User: The target is bacterial pimeloyl-[acyl-carrier protein] methyl ester esterase: MSVSVERFGQGPDLVLLHGWGMNGAVWHGIAQQLAAHYRLHLVDLPGFGNSPLREGSDYSLPWLAEQIAIVLPQKCHLLGWSLGGLVASQLALTQPERLHSLITVASSPCFMARDEWPGIAPKVLTGFNQMLAGDFRQTIERFLAIQAMGSEHARDDIRQLRHWLAERPAPQFAALEAGLGLLADVDLRDELLQLSLPWLRVYGRLDSLVPKASIALLDERYPASHSVVLEKASHAPFISHPQQFVEIVRYFVG

The starting minibinder is: MSRLSQAEKDREYEASLAGLQPLAREALEVGVRIRREAGGGASPAFQRRARRLVLNIAAADESQEERDRRELRELRALLREVRRSQ

Modelled complex:
């Protein structure tokens, strides 16, 4: 197993983990600005982009975190988008000595709606699982549309995401399927109470996958973390608001 | 090539803000000044408060202008506090 990483820039190490269905090219819109100040590590998660997934991999969150840990610099700032935020959170819990800070973008310790917890309705994920079994390319396209939903520039954002998806090999079906399972099943809400690292949480106000009500509950649960909500962004604030996103991250990282 | 000092990074950062919304730019500029001028002398609680105000304003758009101006006044008061303690 070899996790592919695109590396460039100089300065403190900043590692970027993409979300479900995508790959490390998704960061190319902000990479030049960041690389002037950081050594960037754009990771392709196993089964996405240039990172092959071997048959028989269990694709659990601990397993993913271990695969990513192999390719991390000794100590870094770690940023995870969406599904990548779960992987980054797992690393922060199990190997905090490897991190200077945690940044989660449009992510949640528990994506699935549950009793008294707002989130993705179970029917939505069931729908994606059903579509995935039939036509995984159409499923990815629908997921791209949901990521941009509500944004003023949704069509441009979708076009940009589609472009970056095409820059690398198509996702493997096993990784797409297992990744939806992680979004449905993972709950780190209790575990993250033990997190002592500096933690920035970035959201788009219009994001339907991490609703505003979840953000308020997360603010209450993790008062030592910093939360930032971009009022006109949806699920990909680094695409719709690249300069604002970059400068917020630079301020936080230092 | 050697890495930039924190002071050099702060000055470059301030220059990079020119294209942002005015209140976001001001908040980030003041936040960088607080960090630079306080150095290691400000308490962790003070630093967390300043950072929270900066990040709130930096994320805002024109629809939240009244809140952002109030929080910017609070942020500028923290900068004055740092300067008085020197």
């Amino acid at each position: 197993m070899s996790v592919s990483v695109e590396r460039f820039g100089q300065g403190p190490d900043l590692v970027l983990l993409h979300g479900w269905g995508m790959n490390g090219a998704v960061w190319h819109g902000i990479a030049q600005q960041l690389a002037a100040h950081y050594r960037l590590h754009l990771v392709d998660l196993p089964g996405f982009g240039n990172s092959p997934l071997r048959e028989g991999s269990d694709y659990s969150l601990p397993w993913l975190a271990e695969q990513i840990a192999i390719v991390l610099p000794q100590k870094c700032h770690l940023l995870g988008w969406s599904l990548g935020g779960l992987v980054a959170s797992q690393l922060a819990l199990t190997q905090p000595e490897r991190l200077h800070s945690l940044i989660t973008v449009a992510s949640s310790p528990c994506f699935m709606a549950r009793d008294e917890w707002p989130g993705i309705a179970p029917k939505v994920l069931t729908g994606f699982n059903q579509m995935l079994a039939g036509d995984f390319r159409q499923t990815i396209e629908r997921f791209l549309a949901i990521q941009a939903m509500g944004s003023e520039h949704a069509r441009d954002d979708i076009r940009q995401l589609r472009h970056w998806l095409a820059e690398r090999p198509a996702p493997q079906f096993a990784a797409l399927e297992a990744g939806l399972g992680l979004l449905a099943d993972v709950d780190l809400r209790d575990e993250l109470l033990q997190l002592s690292l500096p933690w920035l949480r970035v959201y788009g106000r219009l994001d339907s996958l991490v609703p505003k009500a979840s953000i308020a509950l997360l603010d209450e649960r993790y008062p030592a973390s910093h939360s930032v909500v971009l009022e006109k962004a949806s699920h990909a604030p680094f695409i719709s608001h690249p300069q604002q996103f970059v400068e917020i991250v630079r301020y936080f990282v230092g | 090539m050697s890495r930039l000092s924190q002071a050099e990074k702060d000055r470059e950062y301030e220059a990079s803000l020119a294209g942002l919304q005015p209140l976001a730019r001001e908040a980030l500029e003041v936040g960088v000044r607080i960090r630079r001028e306080a150095g290691g002398g400000a308490s962790p609680a003070f630093q967390r408060r300043a950072r929270r105000l900066v990040l709130n304003i930096a994320a805002a758009d024109e629809s939240q202008e009244e809140r952002d101006r109030r929080e910017l006044r609070e942020l500028r008061a923290l900068l004055r506090e740092v300067r008085r303690s020197q």

Advisor: All structures and binding changes here are computed predictions, not laboratory measurements.

User: Binder M1 grazes target Q10. Before I order M1H, does it hurt binding?

Advisor: No, it is predicted to help, and carries forward. H1 has no stable target contact, and binder R51 loses its hydrogen bond to target H226, so the contacts don't explain the gain.

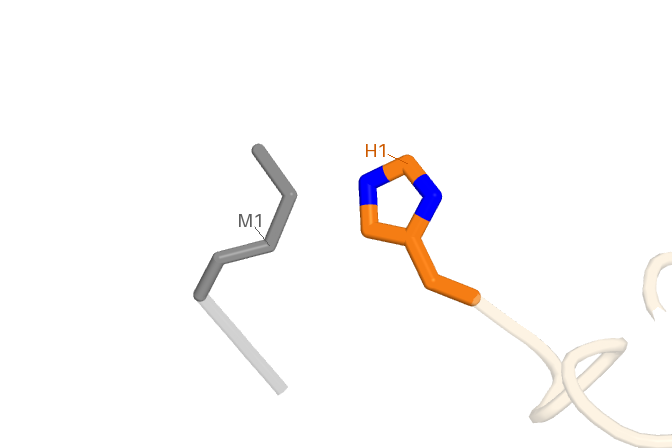
M1H, old side chain gray and new orange, with no target residue (otherwise blue) near enough to draw. Throughout, dashed lines are the polar contacts of just the one model drawn; the text goes by what most predictions agree on, which may be fewer bonds.

User: Binder S16 hydrogen-bonds to target Q243 and E247, while R51, V54 and A58 meet target H226, F252, Y251, Q244 and I248. Tighter or looser after S16D, R51V, V54Y and A58M?

Advisor: Much looser, by prediction, with no reliable pose. Aspartate may repel target E247, or the larger side chains may clash, but no swap is isolated.

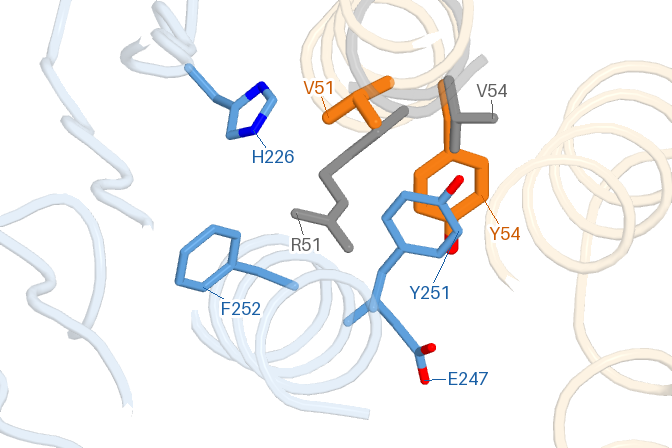
R51V and V54Y beside target H226, E247, Y251 and F252.

User: G31, in the binder's second helix, brushes target Y251. Does binding go down with G31V?

Advisor: Yes, predicted binding falls sharply. The binder's placement becomes uncertain, perhaps because a side chain here crowds Y251.

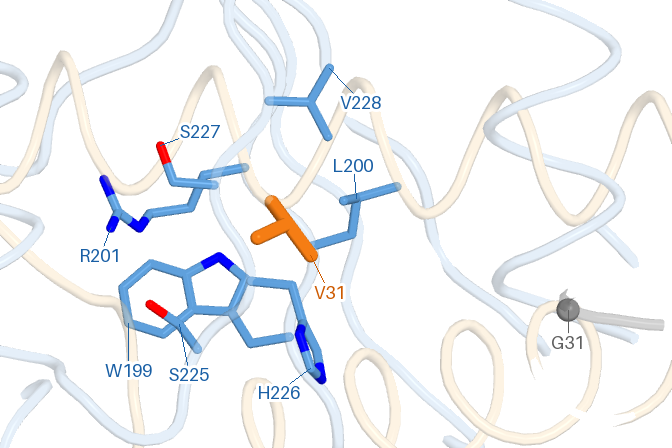
G31V overlaid on the earlier pose, with target W199–R201 and S225–V228.

User: Binder R52 hydrogen-bonds to the target backbone at P223 and S225, and L55 rests against target H226, V228 and Y251. Do R52H and L55Q hurt?

Advisor: Yes, predicted binding suffers badly, and no dependable pose emerges. Histidine may fall short of that backbone, or polar glutamine may suit the hydrophobic patch poorly.

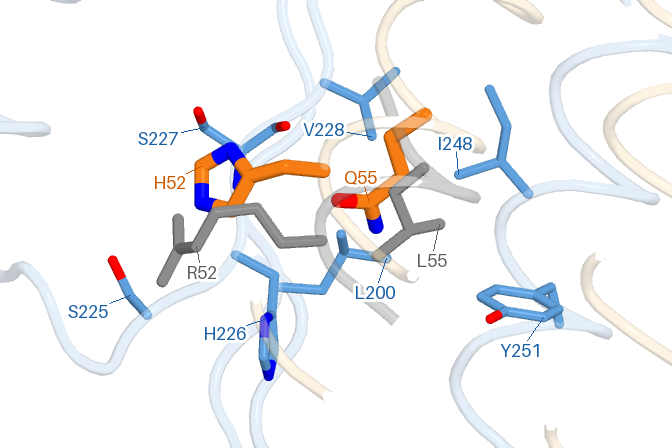
L55Q and R52H near target S225, H226, V228 and Y251.

User: Binder A18 skims target Q243, and L28 leans on target Y251. Tighter or looser with A18G and L28T?

Advisor: Far looser in the model, which cannot place the binder confidently. Glycine may loosen the loop, and threonine offers the ring less hydrophobic surface.

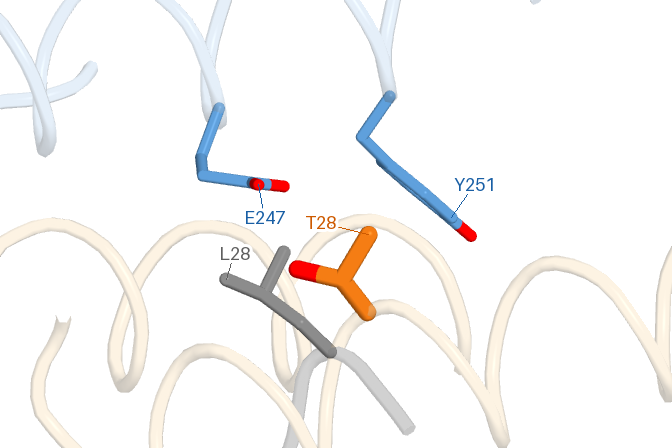
L28T beside target E247 and Y251.

User: Binder R35 lies against target Y251 and hydrogen-bonds to its backbone. Does binding drop after R35G?

Advisor: Yes, a steep drop is predicted. Glycine keeps neither contact, and binder E12 loses its hydrogen bond to target H37. Arginine's reach and polar tip probably anchor the second helix.

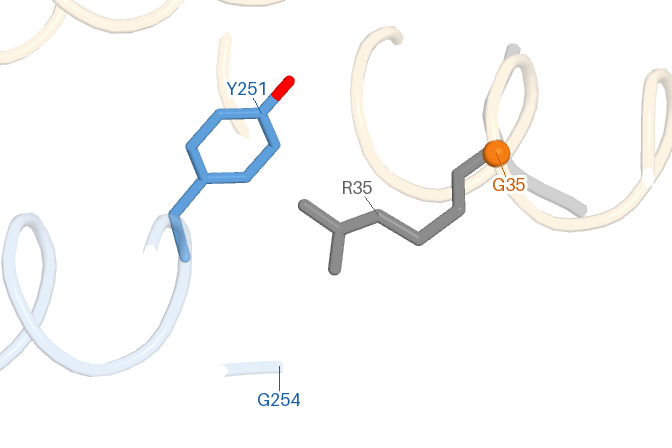
R35G with target Y251 and G254.

User: Binder Y13 contacts target E247 and R250, and L20 sits against target Q243, Q244 and E247. Would Y13G with L20Y hurt?

Advisor: Yes, modelled binding suffers. The pose shifts, neither new residue holds a contact, and binder E12's bond to target H37 disappears. Either lost packing or added bulk could be responsible.

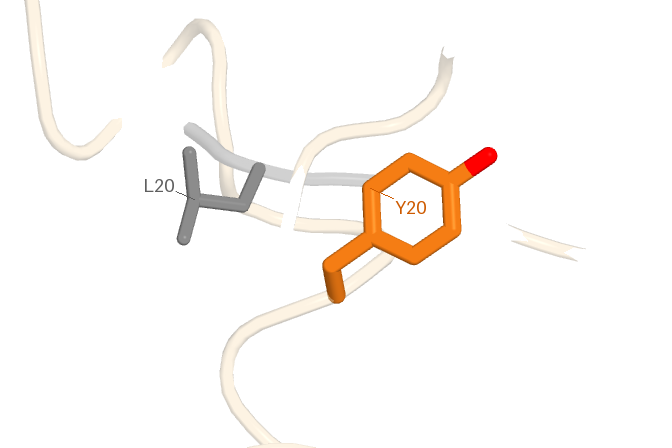
L20Y, with the old binder overlaid on the new pose and no target residue in range.

User: Binder D61 touches target E231 and forms a salt bridge with K232, while binder A18 skims target Q243. Tighter or looser after A18P and D61N?

Advisor: Much looser is the prediction, without a trustworthy pose. Asparagine lacks the bridging charge, and proline may distort its loop.

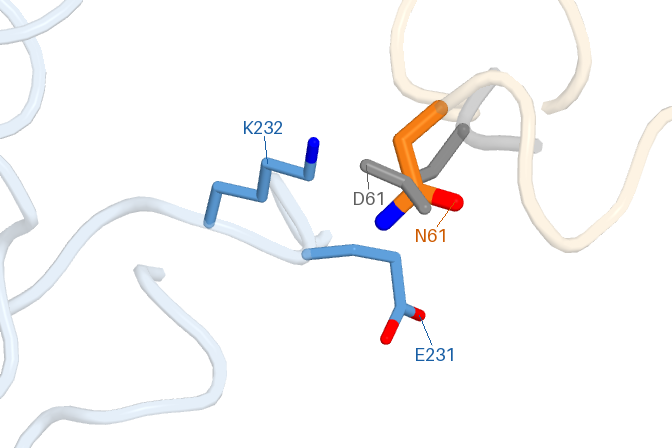
D61N beside target E231 and K232.

User: Binder A59 lightly contacts target V228, V229, L230, Q244 and I248. Does A59P lower binding?

Advisor: Yes, computed binding drops greatly, leaving no clear pose. Proline lacks a backbone amide hydrogen and probably disrupts the third helix.

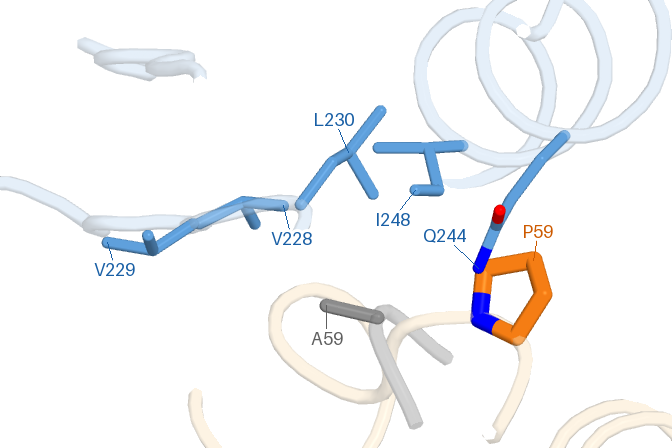
A59P overlaid on the earlier pose, near target V228, Q244 and I248.

User: Binder E12 bonds with target H37 and R250, and R52 with the target backbone. L20 meets target Q243, Q244 and E247, and V54 meets target Y251. Is a candidate with E12W, L20F, R52K and V54A worse off?

Advisor: Yes, far worse in the prediction, with no settled pose. A lost salt bridge or altered packing could contribute, but the swaps can't be separated.

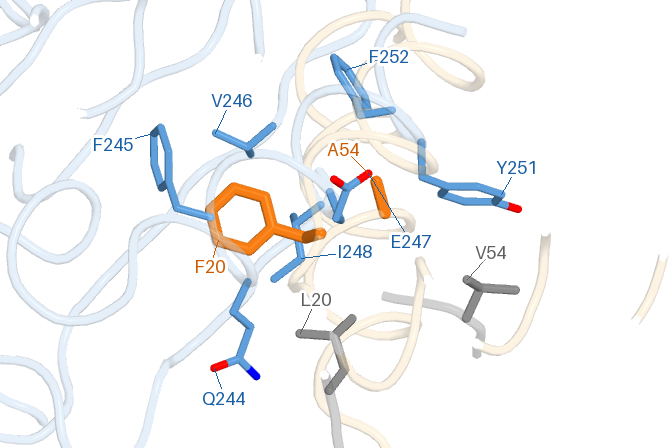
L20F and V54A overlaid on the earlier pose, near target Q244, E247 and Y251.

User: Binder E12 pairs with target R250, L55 covers target V228 and Y251, E62 grazes target K232, and Q64 meets target E231. Tighter or looser with E12F, L55E, E62A and Q64A?

Advisor: Far looser, as modelled, and the pose is uncertain. Burying a charge at position 55 is one plausible cause. The best design so far still carries only M1H.

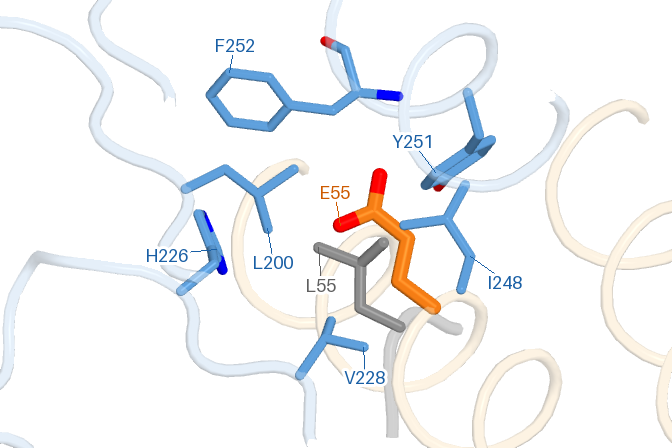
L55E overlaid on the earlier pose, near target H226, V228, I248 and Y251.

User: Binder R51 rests on target H226 and F252, and A60 brushes target Q244. Does binding go down after R51K and A60G?

Advisor: No, predicted binding goes up, and both carry forward. K51 lies against target H226 and Y251, G60's backbone hydrogen-bonds to target Q244, and binder A59 settles onto target V228, although binder E12, S16 and R52 lose hydrogen bonds. Glycine may let the loop sit closer, but either swap could supply the gain.

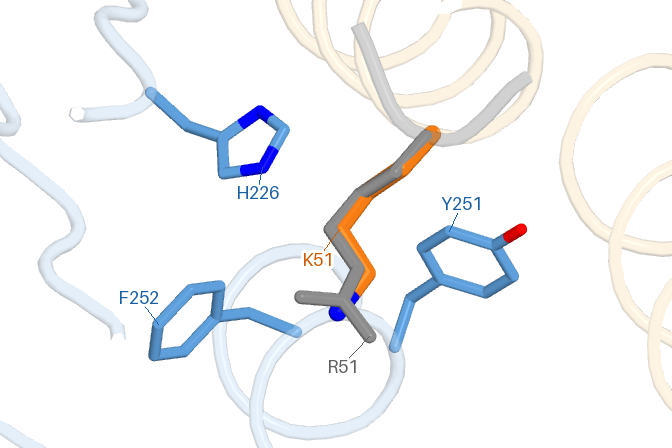
R51K with target H226, Y251 and F252.

User: Binder E12 now has no stable contact, and G31 grazes target Y251. Do E12S and G31A hurt?

Advisor: Yes, predicted binding suffers greatly. S12 bonds to target H37, and binder S16 regains its bond to target E247. A31 presses on target Y251, but binder V32 loses that contact. Together with G31V, this suggests crowding, though E12S may contribute.

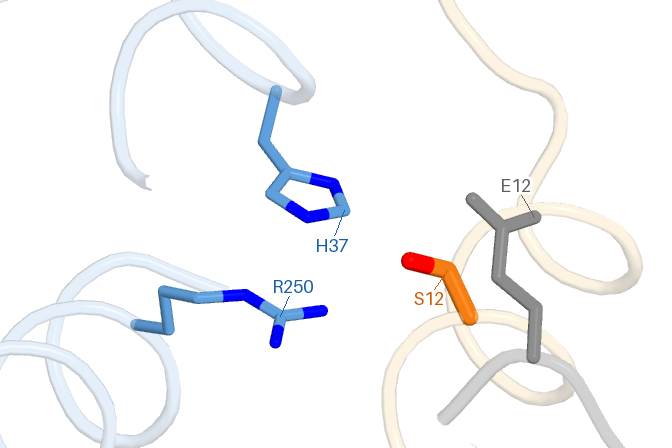
E12S beside target H37 and R250.

User: Binder E14, E29, Q47 and E66, each in a different helix, make no lasting target contact. Tighter or looser after E14A, E29V, Q47E and E66P?

Advisor: Tighter, by prediction, so this candidate becomes the best design so far. The new residues also make no lasting contact, and binder Y13 and S16 let go of target R250, leaving the gain unexplained.

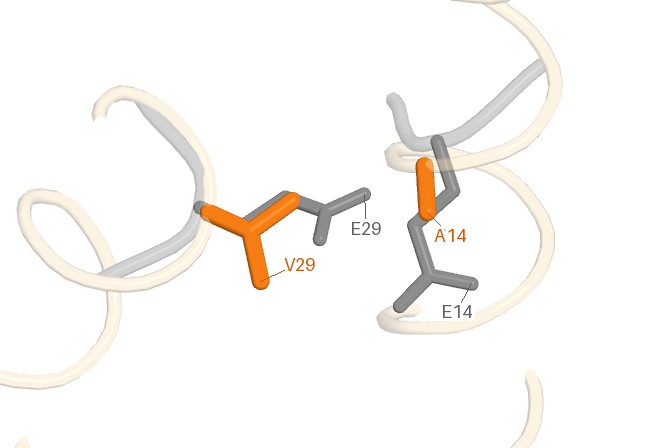
E14A and E29V, with no target residue close enough to draw.

User: Binder L28 leans on target Y251, R48 skims target H226, G60 bonds to target Q244, and E62 pairs with target K232. Does binding fall with L28M, R48Y, G60R and E62Y?

Advisor: Yes, it is predicted to fall. Y48 gains packing against target H226 and bonds to the P223 and S225 backbone. However, M28 moves to target E247, R60 loses the hydrogen bond and Y62 the salt bridge, losses that probably outweigh those gains.

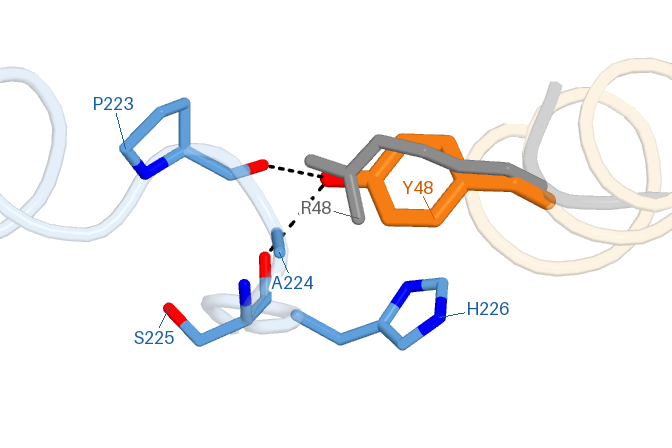
R48Y beside target P223–H226.

User: Which design comes out best overall?

Advisor: The one with M1H, E14A, E29V, Q47E, R51K, A60G and E66P. Its interface is confidently modelled, and its predicted binding is far better than the starting design's: HSRLSQAEKDREYAASLAGLQPLAREALVVGVRIRREAGGGASPAFERRAKRLVLNIAAGDESQEPRDRRELRELRALLREVRRSQ

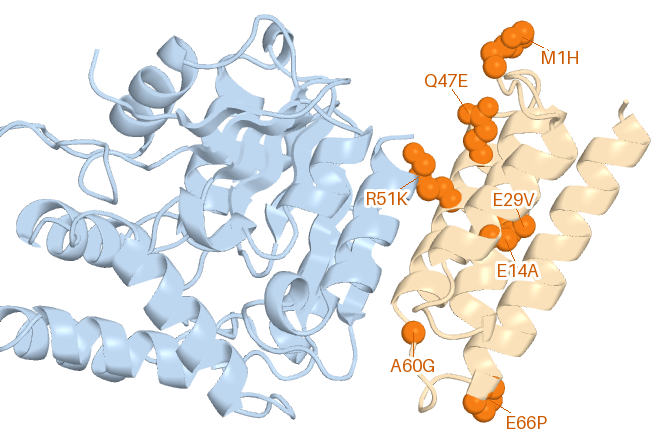
The final complex, target pale blue and binder pale orange, with changed side chains as orange spheres.

User: What does this target want from a binder?

Advisor: The predictions favor surrounding target Y251 with the binder's hydrophobic L28, V32, V54 and L55, flanked by long, basic R35 and K51, which also hydrogen-bond to the target backbone. Binder L17 and L20 pack against target E247, and the backbone of small residues at binder positions 58–60 bonds to target Q244. An acidic residue in the adjoining binder loop, here E62, complements target K232.

They disfavor valine at binder position 31, glycine at 35 and proline at 59. Less certainly, because those swaps come in groups, they also disfavor alanine at 31, polar residues at 28 or 55, aromatics at 20, and removing the charge at 61 or 62.